Substitutions in a minibinder against TDP-fucosamine acetyltransferase

A phenylalanine sits on a helix of TDP-fucosamine acetyltransferase, the target, with a methionine and a leucine nearby and a β-strand alongside. The starting design, an 83-residue minibinder, paired its third strand with that target strand. All structures and outcomes described here were computed, and none was measured in an experiment.

Target sequence: MYILENDGVPSGCVAITHVDEATAQLRFYFLEPEMRGLGAGHKLLDMAIDFCKEKKYERVFLWTFSTLMAARHLYGSKGFQITDTHENNDWGEPVLEERWDLEL

Starting binder sequence: SLYYLDINMEFEDDGKKRSISFRLTFEVEGNMFMIFLFKIDGIEYSLIIEYNPEKDTATVEVYRIVNGKEKFLKRQEDKVKKQ

Here is the predicted structure of the unmutated complex.
């Protein structure tokens, strides 16, 4: 869990974490609505992917909700593909989570 | 393990002094790379953090974003602490 505390609120963030020598995980925390449609999501994702390539990871993956259509379109545009799904019932109704992987 | 990083970044951009201050708390054991976007007076900045678990510190850099291009402004190292 990542917590950001400052005098202002960031407009967006993304993280890449180490899973093993071949695999990194991308965590896309948020992007404020005013940043959407300005290419910021593409830029953030490109920077994250470039980091994974520079560090010689072979694969980067992420989990997202199937209902987050804008995010799904963004991941697809970079070549990510769905590789797994998981039904989560922890919130009182079913939510389908999707794993997306990108070969580097 | 729970880690935290206190960032106090003071920098100049085109003659104007700016500052970004916050605490980042995270539960990762391993290399971590984080990007934060901030908008100050309508200007977009990115803050880039690289953490290596073999160190007590992380590298923090700030860039100005202009038309999708990054202009480097400042780099510093900050301590990372365990709880």
């Amino acid at each position: 869990m990542y917590i950001l505390e400052n005098d202002g609120v960031p407009s967006g963030c993304v993280a890449i974490t180490h899973v093993d020598e071949a695999t990194a995980q991308l965590r896309f925390y948020f992007l404020e609505p005013e940043m959407r449609g300005l290419g910021a999501g593409h830029k953030l994702l490109d920077m994250a992917i470039d980091f994974c390539k520079e560090k010689k990871y072979e694969r980067v993956f992420l989990w997202t909700f199937s209902t987050l259509m804008a995010a799904r379109h963004l991941y697809g545009s970079k070549g990510f593909q769905i590789t797994d799904t998981h039904e989560n019932n922890d919130w009182g109704e079913p939510v389908l989570e999707e794993r997306w992987d990108l070969e580097l | 393990s729970l880690y935290y990083l206190d960032i106090n970044m003071e920098f100049e951009d085109d003659g104007k002094k700016r500052s970004i201050s916050f605490r980042l708390t995270f539960e990762v054991e391993g290399n971590m790379f984080m990007i934060f976007l901030f908008k100050i007076d309508g200007i977009e900045y990115s803050l880039i953090i690289e953490y290596n678990p073999e160190k007590d510190t992380a590298t923090v850099e700030v860039y100005r974003i202009v038309n999708g291009k990054e202009k480097f402004l400042k780099r510093q190292e900050d301590k990372v602490k365990k709880q």

Each variant carried one binder substitution and was compared with the parent, meaning the best design up to that point. A substitution was carried forward only where stated.

R to L at position 23 replaced a second-strand arginine that grazed target I3 and L4. The variant was predicted to bind no differently. Leucine brushed the same residues and target E5, suggesting that neither side chain contributed much.

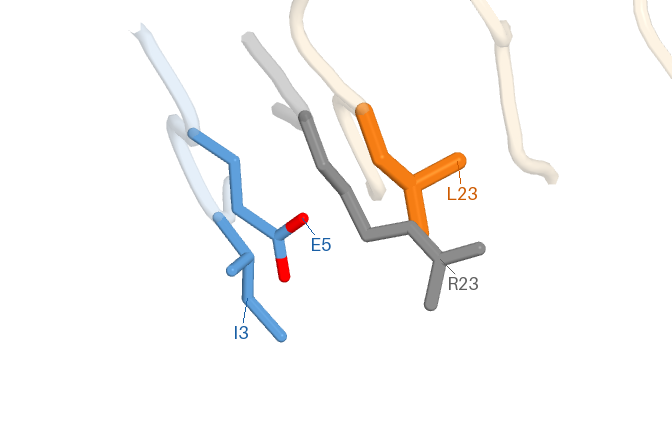
R to L at position 23 near target I3 and E5, with the old side chain gray, the new one orange and target residues blue. Here and below, any dashes link polar atoms that lie close in one sampled model; the description keeps to bonds found in a majority of the models.

K to Y at position 39 changed a third-strand lysine in light contact with target S11 and E34. With tyrosine in the sequence, predicted affinity was essentially unchanged. The ring settled against target S11, a small polar residue that probably offered little surface to bury.

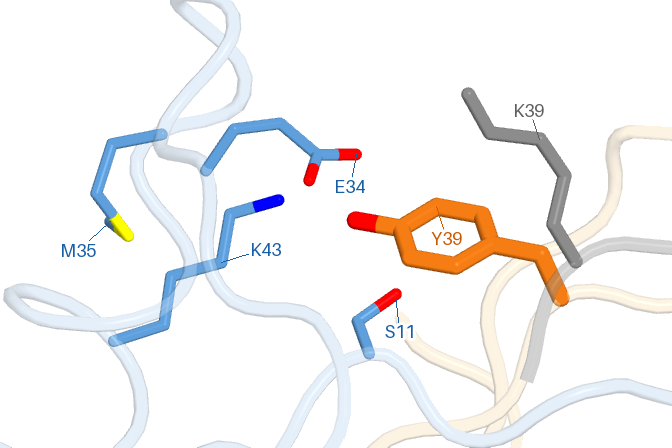
K to Y at position 39, with target S11, E34, M35 and K43.

I to F at position 35 enlarged a third-strand residue that shared a backbone hydrogen bond with target V14 and packed against V14, L44 and M47. The computed verdict was impaired binding. Phenylalanine kept the bond and reached target I16, A48 and F51 but lost L44. The ring may have fitted poorly between strand and helix despite touching more residues.

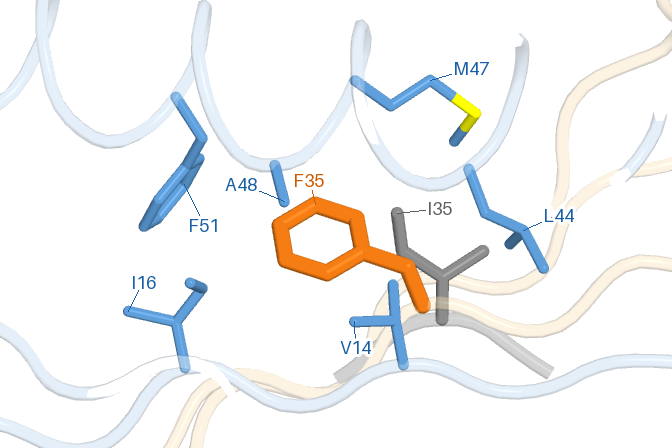
I to F at position 35, with target V14, I16, L44, M47, A48 and F51.

F to S at position 22 removed a second-strand ring that skimmed target L4 and E5. Modelled binding was largely unaffected. Serine lay against target L4 and N6, so the ring appeared dispensable.

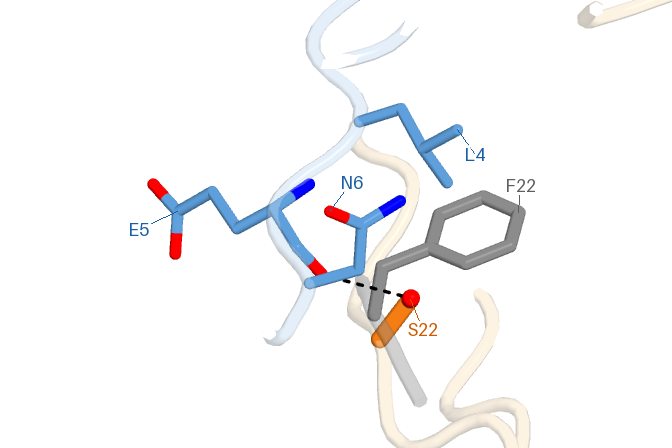
F to S at position 22, with target L4, E5 and N6.

V to M at position 28 lengthened a loop residue resting on target T17. The prediction classed it as affinity-neutral. Methionine kept that contact and added target Y2, without evident benefit.

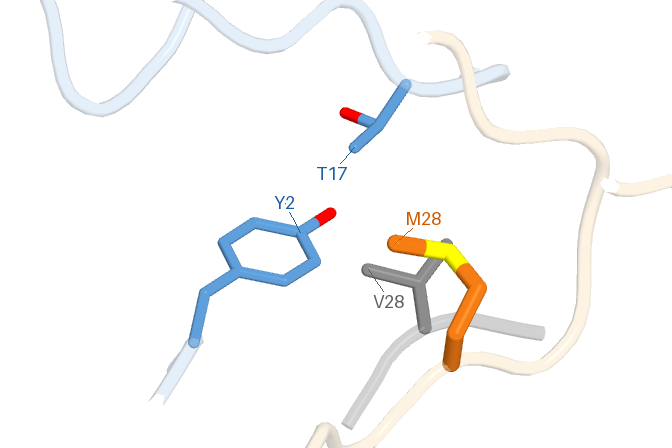
V to M at position 28, with target Y2 and T17.

I to Q at position 35 put an amide where isoleucine met target V14, L44 and M47. This variant was predicted to bind far worse. It could not be placed on the target with confidence, so its contacts were unknown. A likely cause was the cost of burying a polar group among nonpolar side chains.

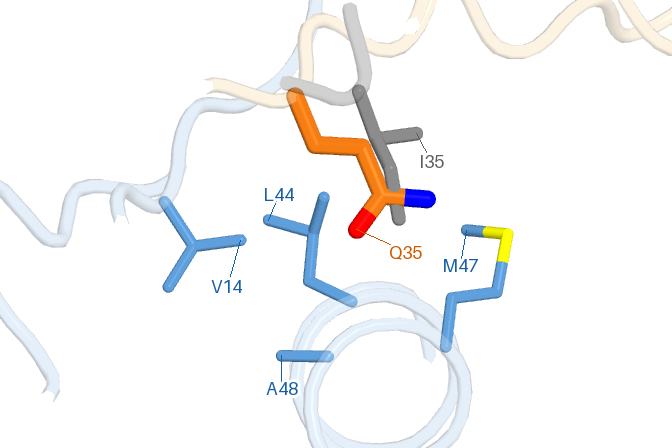
I to Q at position 35, with target V14, L44, M47 and A48.

T to W at position 25 replaced a second-strand threonine that only just reached target M1 and Y2. With tryptophan in place, expected affinity was lower. The indole packed against target Y2, which did not explain the loss. Giving up threonine's preference for strands may have contributed.

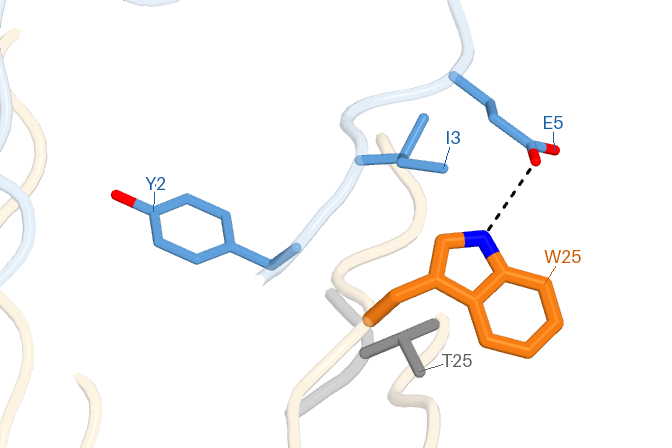
T to W at position 25, with target Y2, I3 and E5.

K to S at position 39 shortened the side chain that grazed target S11 and E34. The predicted verdict was no appreciable change in binding. Serine brushed target G8 and V9 instead. Since lysine, tyrosine and serine fared alike, neither size nor charge seemed important here.

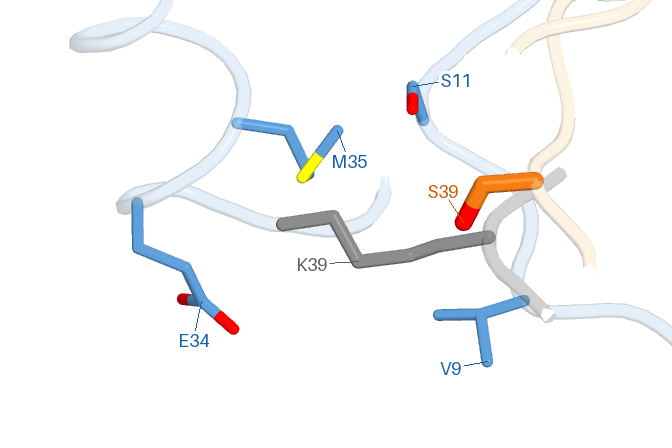
K to S at position 39, with target V9, S11, E34 and M35.

F to V at position 36 trimmed a third-strand residue that lay against target C13. Predicted binding was enhanced, and the variant became the parent. Valine only grazed target G12 and C13, but binder M34 gained packing with target M1 and C13, and binder K39 formed a backbone hydrogen bond with target V9. Binder F38 eased away from target P10. A smaller, β-branched residue may have let the strands pair more fully.

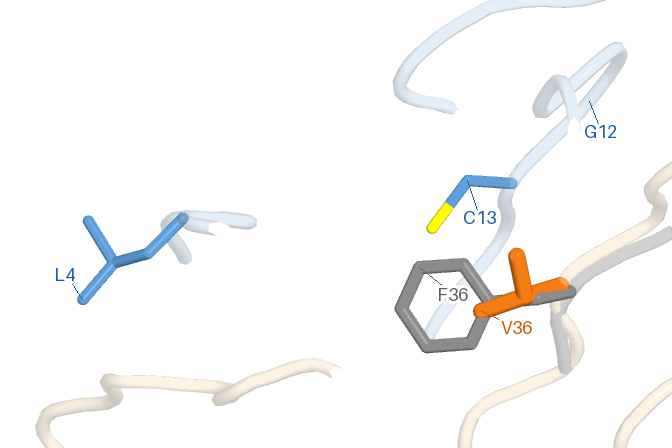
F to V at position 36, with target L4, G12 and C13.

I to L at position 35 moved the branch point of the side chain contacting target V14, L44 and M47. The variant was modelled as binding about as well as its new parent. The binder shifted, and leucine kept the backbone bond while trading target L44 for I16 and A48. An aliphatic residue of this size apparently sufficed.

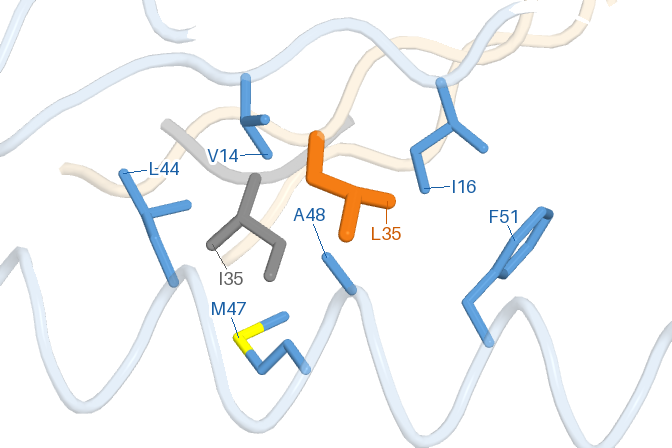
I to L at position 35, with target V14, I16, L44, M47 and A48.

F to P at position 22 replaced a ring that, in this parent, rested on target I3. With proline present, computed affinity stayed about level. Proline made only glancing contact with target I3 and L4, while binder L24 and V36 took up packing against I3, perhaps compensating.

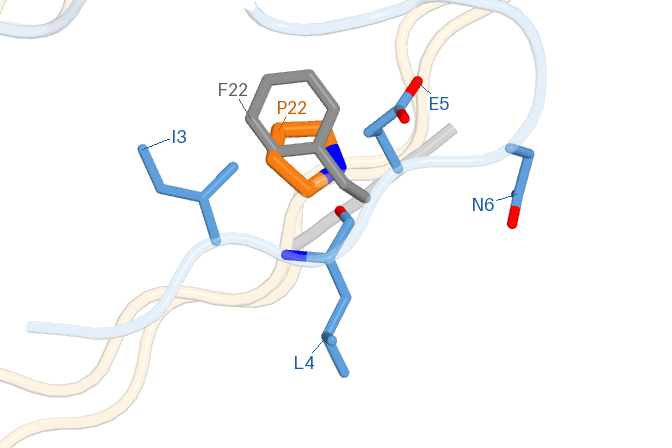
F to P at position 22, with target I3, L4, E5 and N6.

L to G at position 24 removed a second-strand side chain that leaned on target M1. The modelled verdict was no real change in binding. Glycine scarcely reached target M1 and Y2, but binder I20 gained packing with target L4 and N6, and binder S21 made a backbone hydrogen bond with target E5. This strand seemed able to exchange one set of contacts for another.

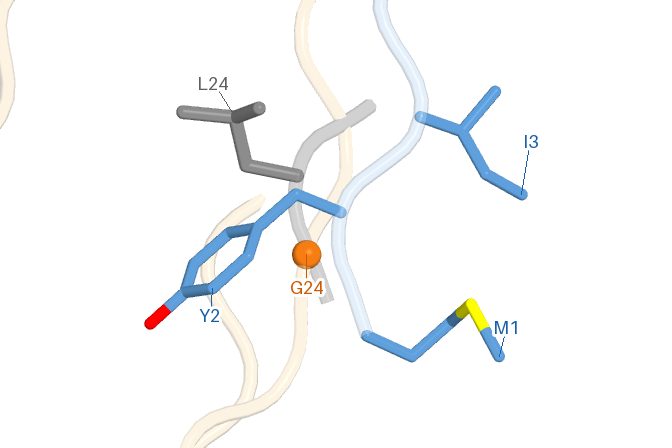
L to G at position 24, with target M1, Y2 and I3.

E to I at position 50 replaced a fourth-strand glutamate that packed against target F51 and formed a salt bridge with K55. Predicted binding was little affected. Isoleucine made no lasting target contact, while binder F33 picked up target K55. The salt bridge was probably worth little, as is common near solvent.

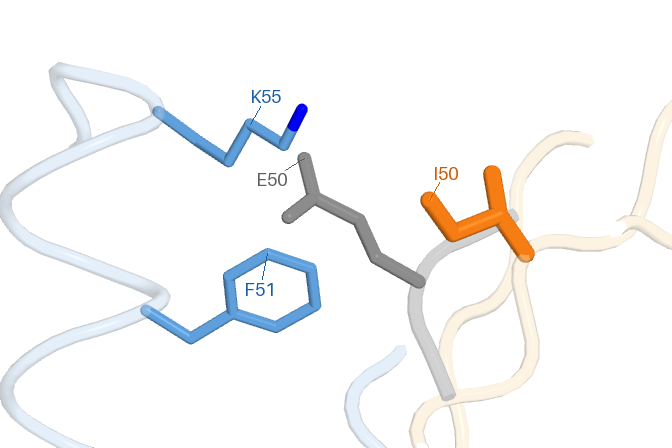
E to I at position 50, with target F51 and K55.

L to H at position 37 altered a third-strand leucine that made backbone hydrogen bonds with target S11 and G12 and packed against G12 and L44. The prediction classed it as strongly affinity-reducing. Histidine kept these contacts and added a hydrogen bond to target S11, so the contacts alone did not explain the result. Its polar ring was plausibly costly to bury beside target L44.

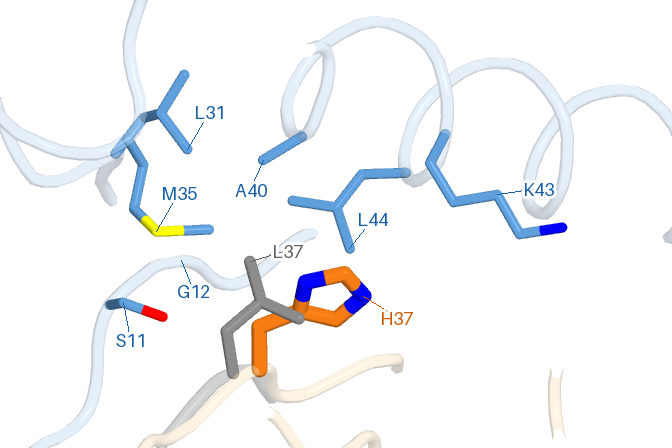
L to H at position 37, with target S11, G12, A40 and L44.

M to F at position 34 introduced a ring where a third-strand methionine touched target M1, C13 and A15. The variant was predicted to bind far better and became the parent. Phenylalanine packed against target A15 and Y29, and the binder shifted. Its second strand gave up packing with target M1 and I3, while binder S19 gained a backbone hydrogen bond with target G8 and binder I20 met target G8 and P10. The rigid ring may have seated the whole sheet more favorably.

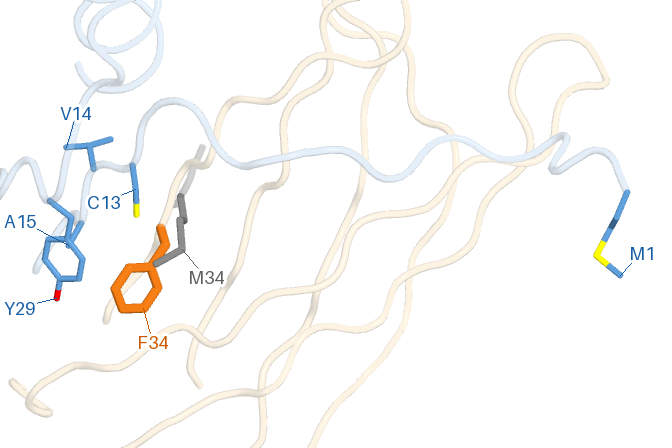
M to F at position 34, with target M1, C13, A15 and Y29.

F to W at position 33 enlarged a third-strand residue that shared a backbone hydrogen bond with target I16 and lay against F51 and K55. With tryptophan there, predicted affinity was about the same. The indole added packing with target I16 and H18, while binder L24 and F34 lost target Y29. Gains and losses may have cancelled, or the Y29 contact may have been only part of the benefit of F34.

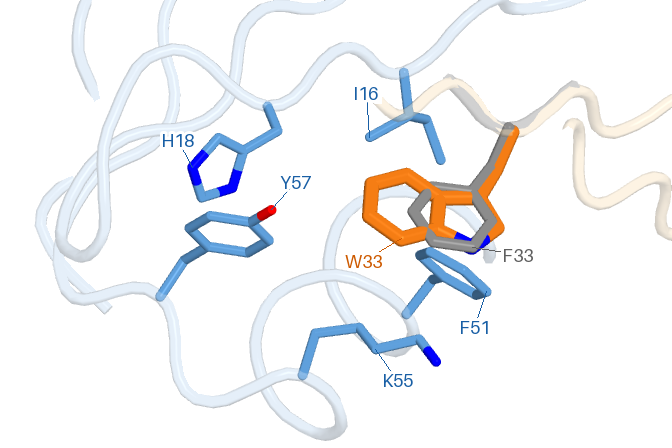
F to W at position 33, with target I16, H18, F51 and K55.

F to S at position 38 removed a third-strand ring that skimmed target G8 through S11. The computed verdict was no clear change in binding. Serine formed a hydrogen bond to the backbone of target V9, possibly offset by binder I20 losing its packing with target G8 and P10.

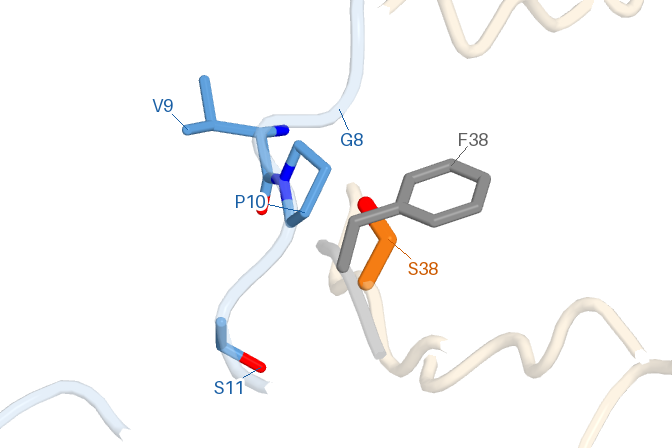
F to S at position 38, with target G8, V9, P10 and S11.

L to I at position 37 reshaped the leucine that now rested on target L44 and M47. Modelled binding was essentially unaffected. Isoleucine preserved the hydrogen bonds with target S11 and G12 and packed against G12, A40 and L44. Set beside the histidine variant, this suggested that nonpolar character mattered more than exact branching.

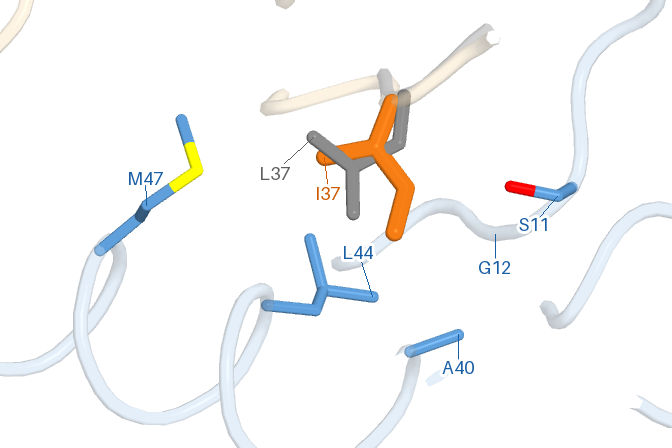
L to I at position 37, with target S11, G12, A40, L44 and M47.

S to L at position 46 enlarged a fourth-strand serine in faint contact with target M47. It was classed as affinity-reducing in the prediction. Leucine packed against M47, but binder S19 and I20 lost their hold on the target loop around G8, and the second strand returned toward target M1 and I3. The added bulk may have pushed the binder out of its better position.

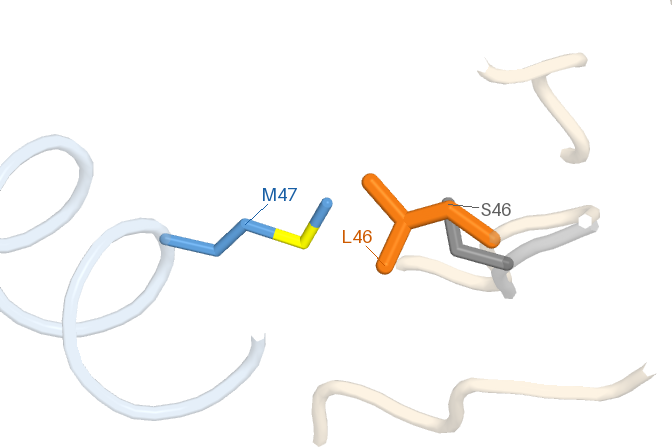
S to L at position 46, with target M47.

The best design overall carried F to V at position 36 and M to F at position 34. It was predicted to bind far better than the start, and its interface was modelled with confidence.

Final binder sequence: SLYYLDINMEFEDDGKKRSISFRLTFEVEGNMFFIVLFKIDGIEYSLIIEYNPEKDTATVEVYRIVNGKEKFLKRQEDKVKKQ

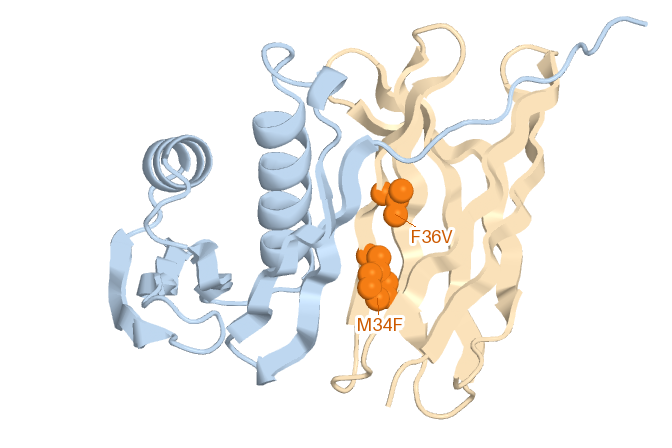
The final complex, with the target pale blue, the binder pale orange and the substituted side chains F34 and V36 as orange spheres.

The predictions favored a binder strand paired with the target strand from S11 to I16, through backbone hydrogen bonds at binder positions 33, 35 and 37. On the side facing the target helix, they favored isoleucine or leucine at 35 and 37, near target L44 and M47, and accepted phenylalanine or tryptophan at 33, against target F51 and K55. On the other face, they preferred phenylalanine to methionine at 34, beside target A15 and Y29, and compact valine to phenylalanine at 36, beside target C13.

Binder positions 22, 23, 24, 28, 38, 39 and 50 tolerated the substitutions tried, and extra contacts alone were a poor guide to predicted affinity. The predictions weighed most heavily against the polar residues tried in the hydrophobic center, glutamine at 35 and histidine at 37. They also disfavored added bulk in the form of phenylalanine at 35, tryptophan at 25 and leucine at 46.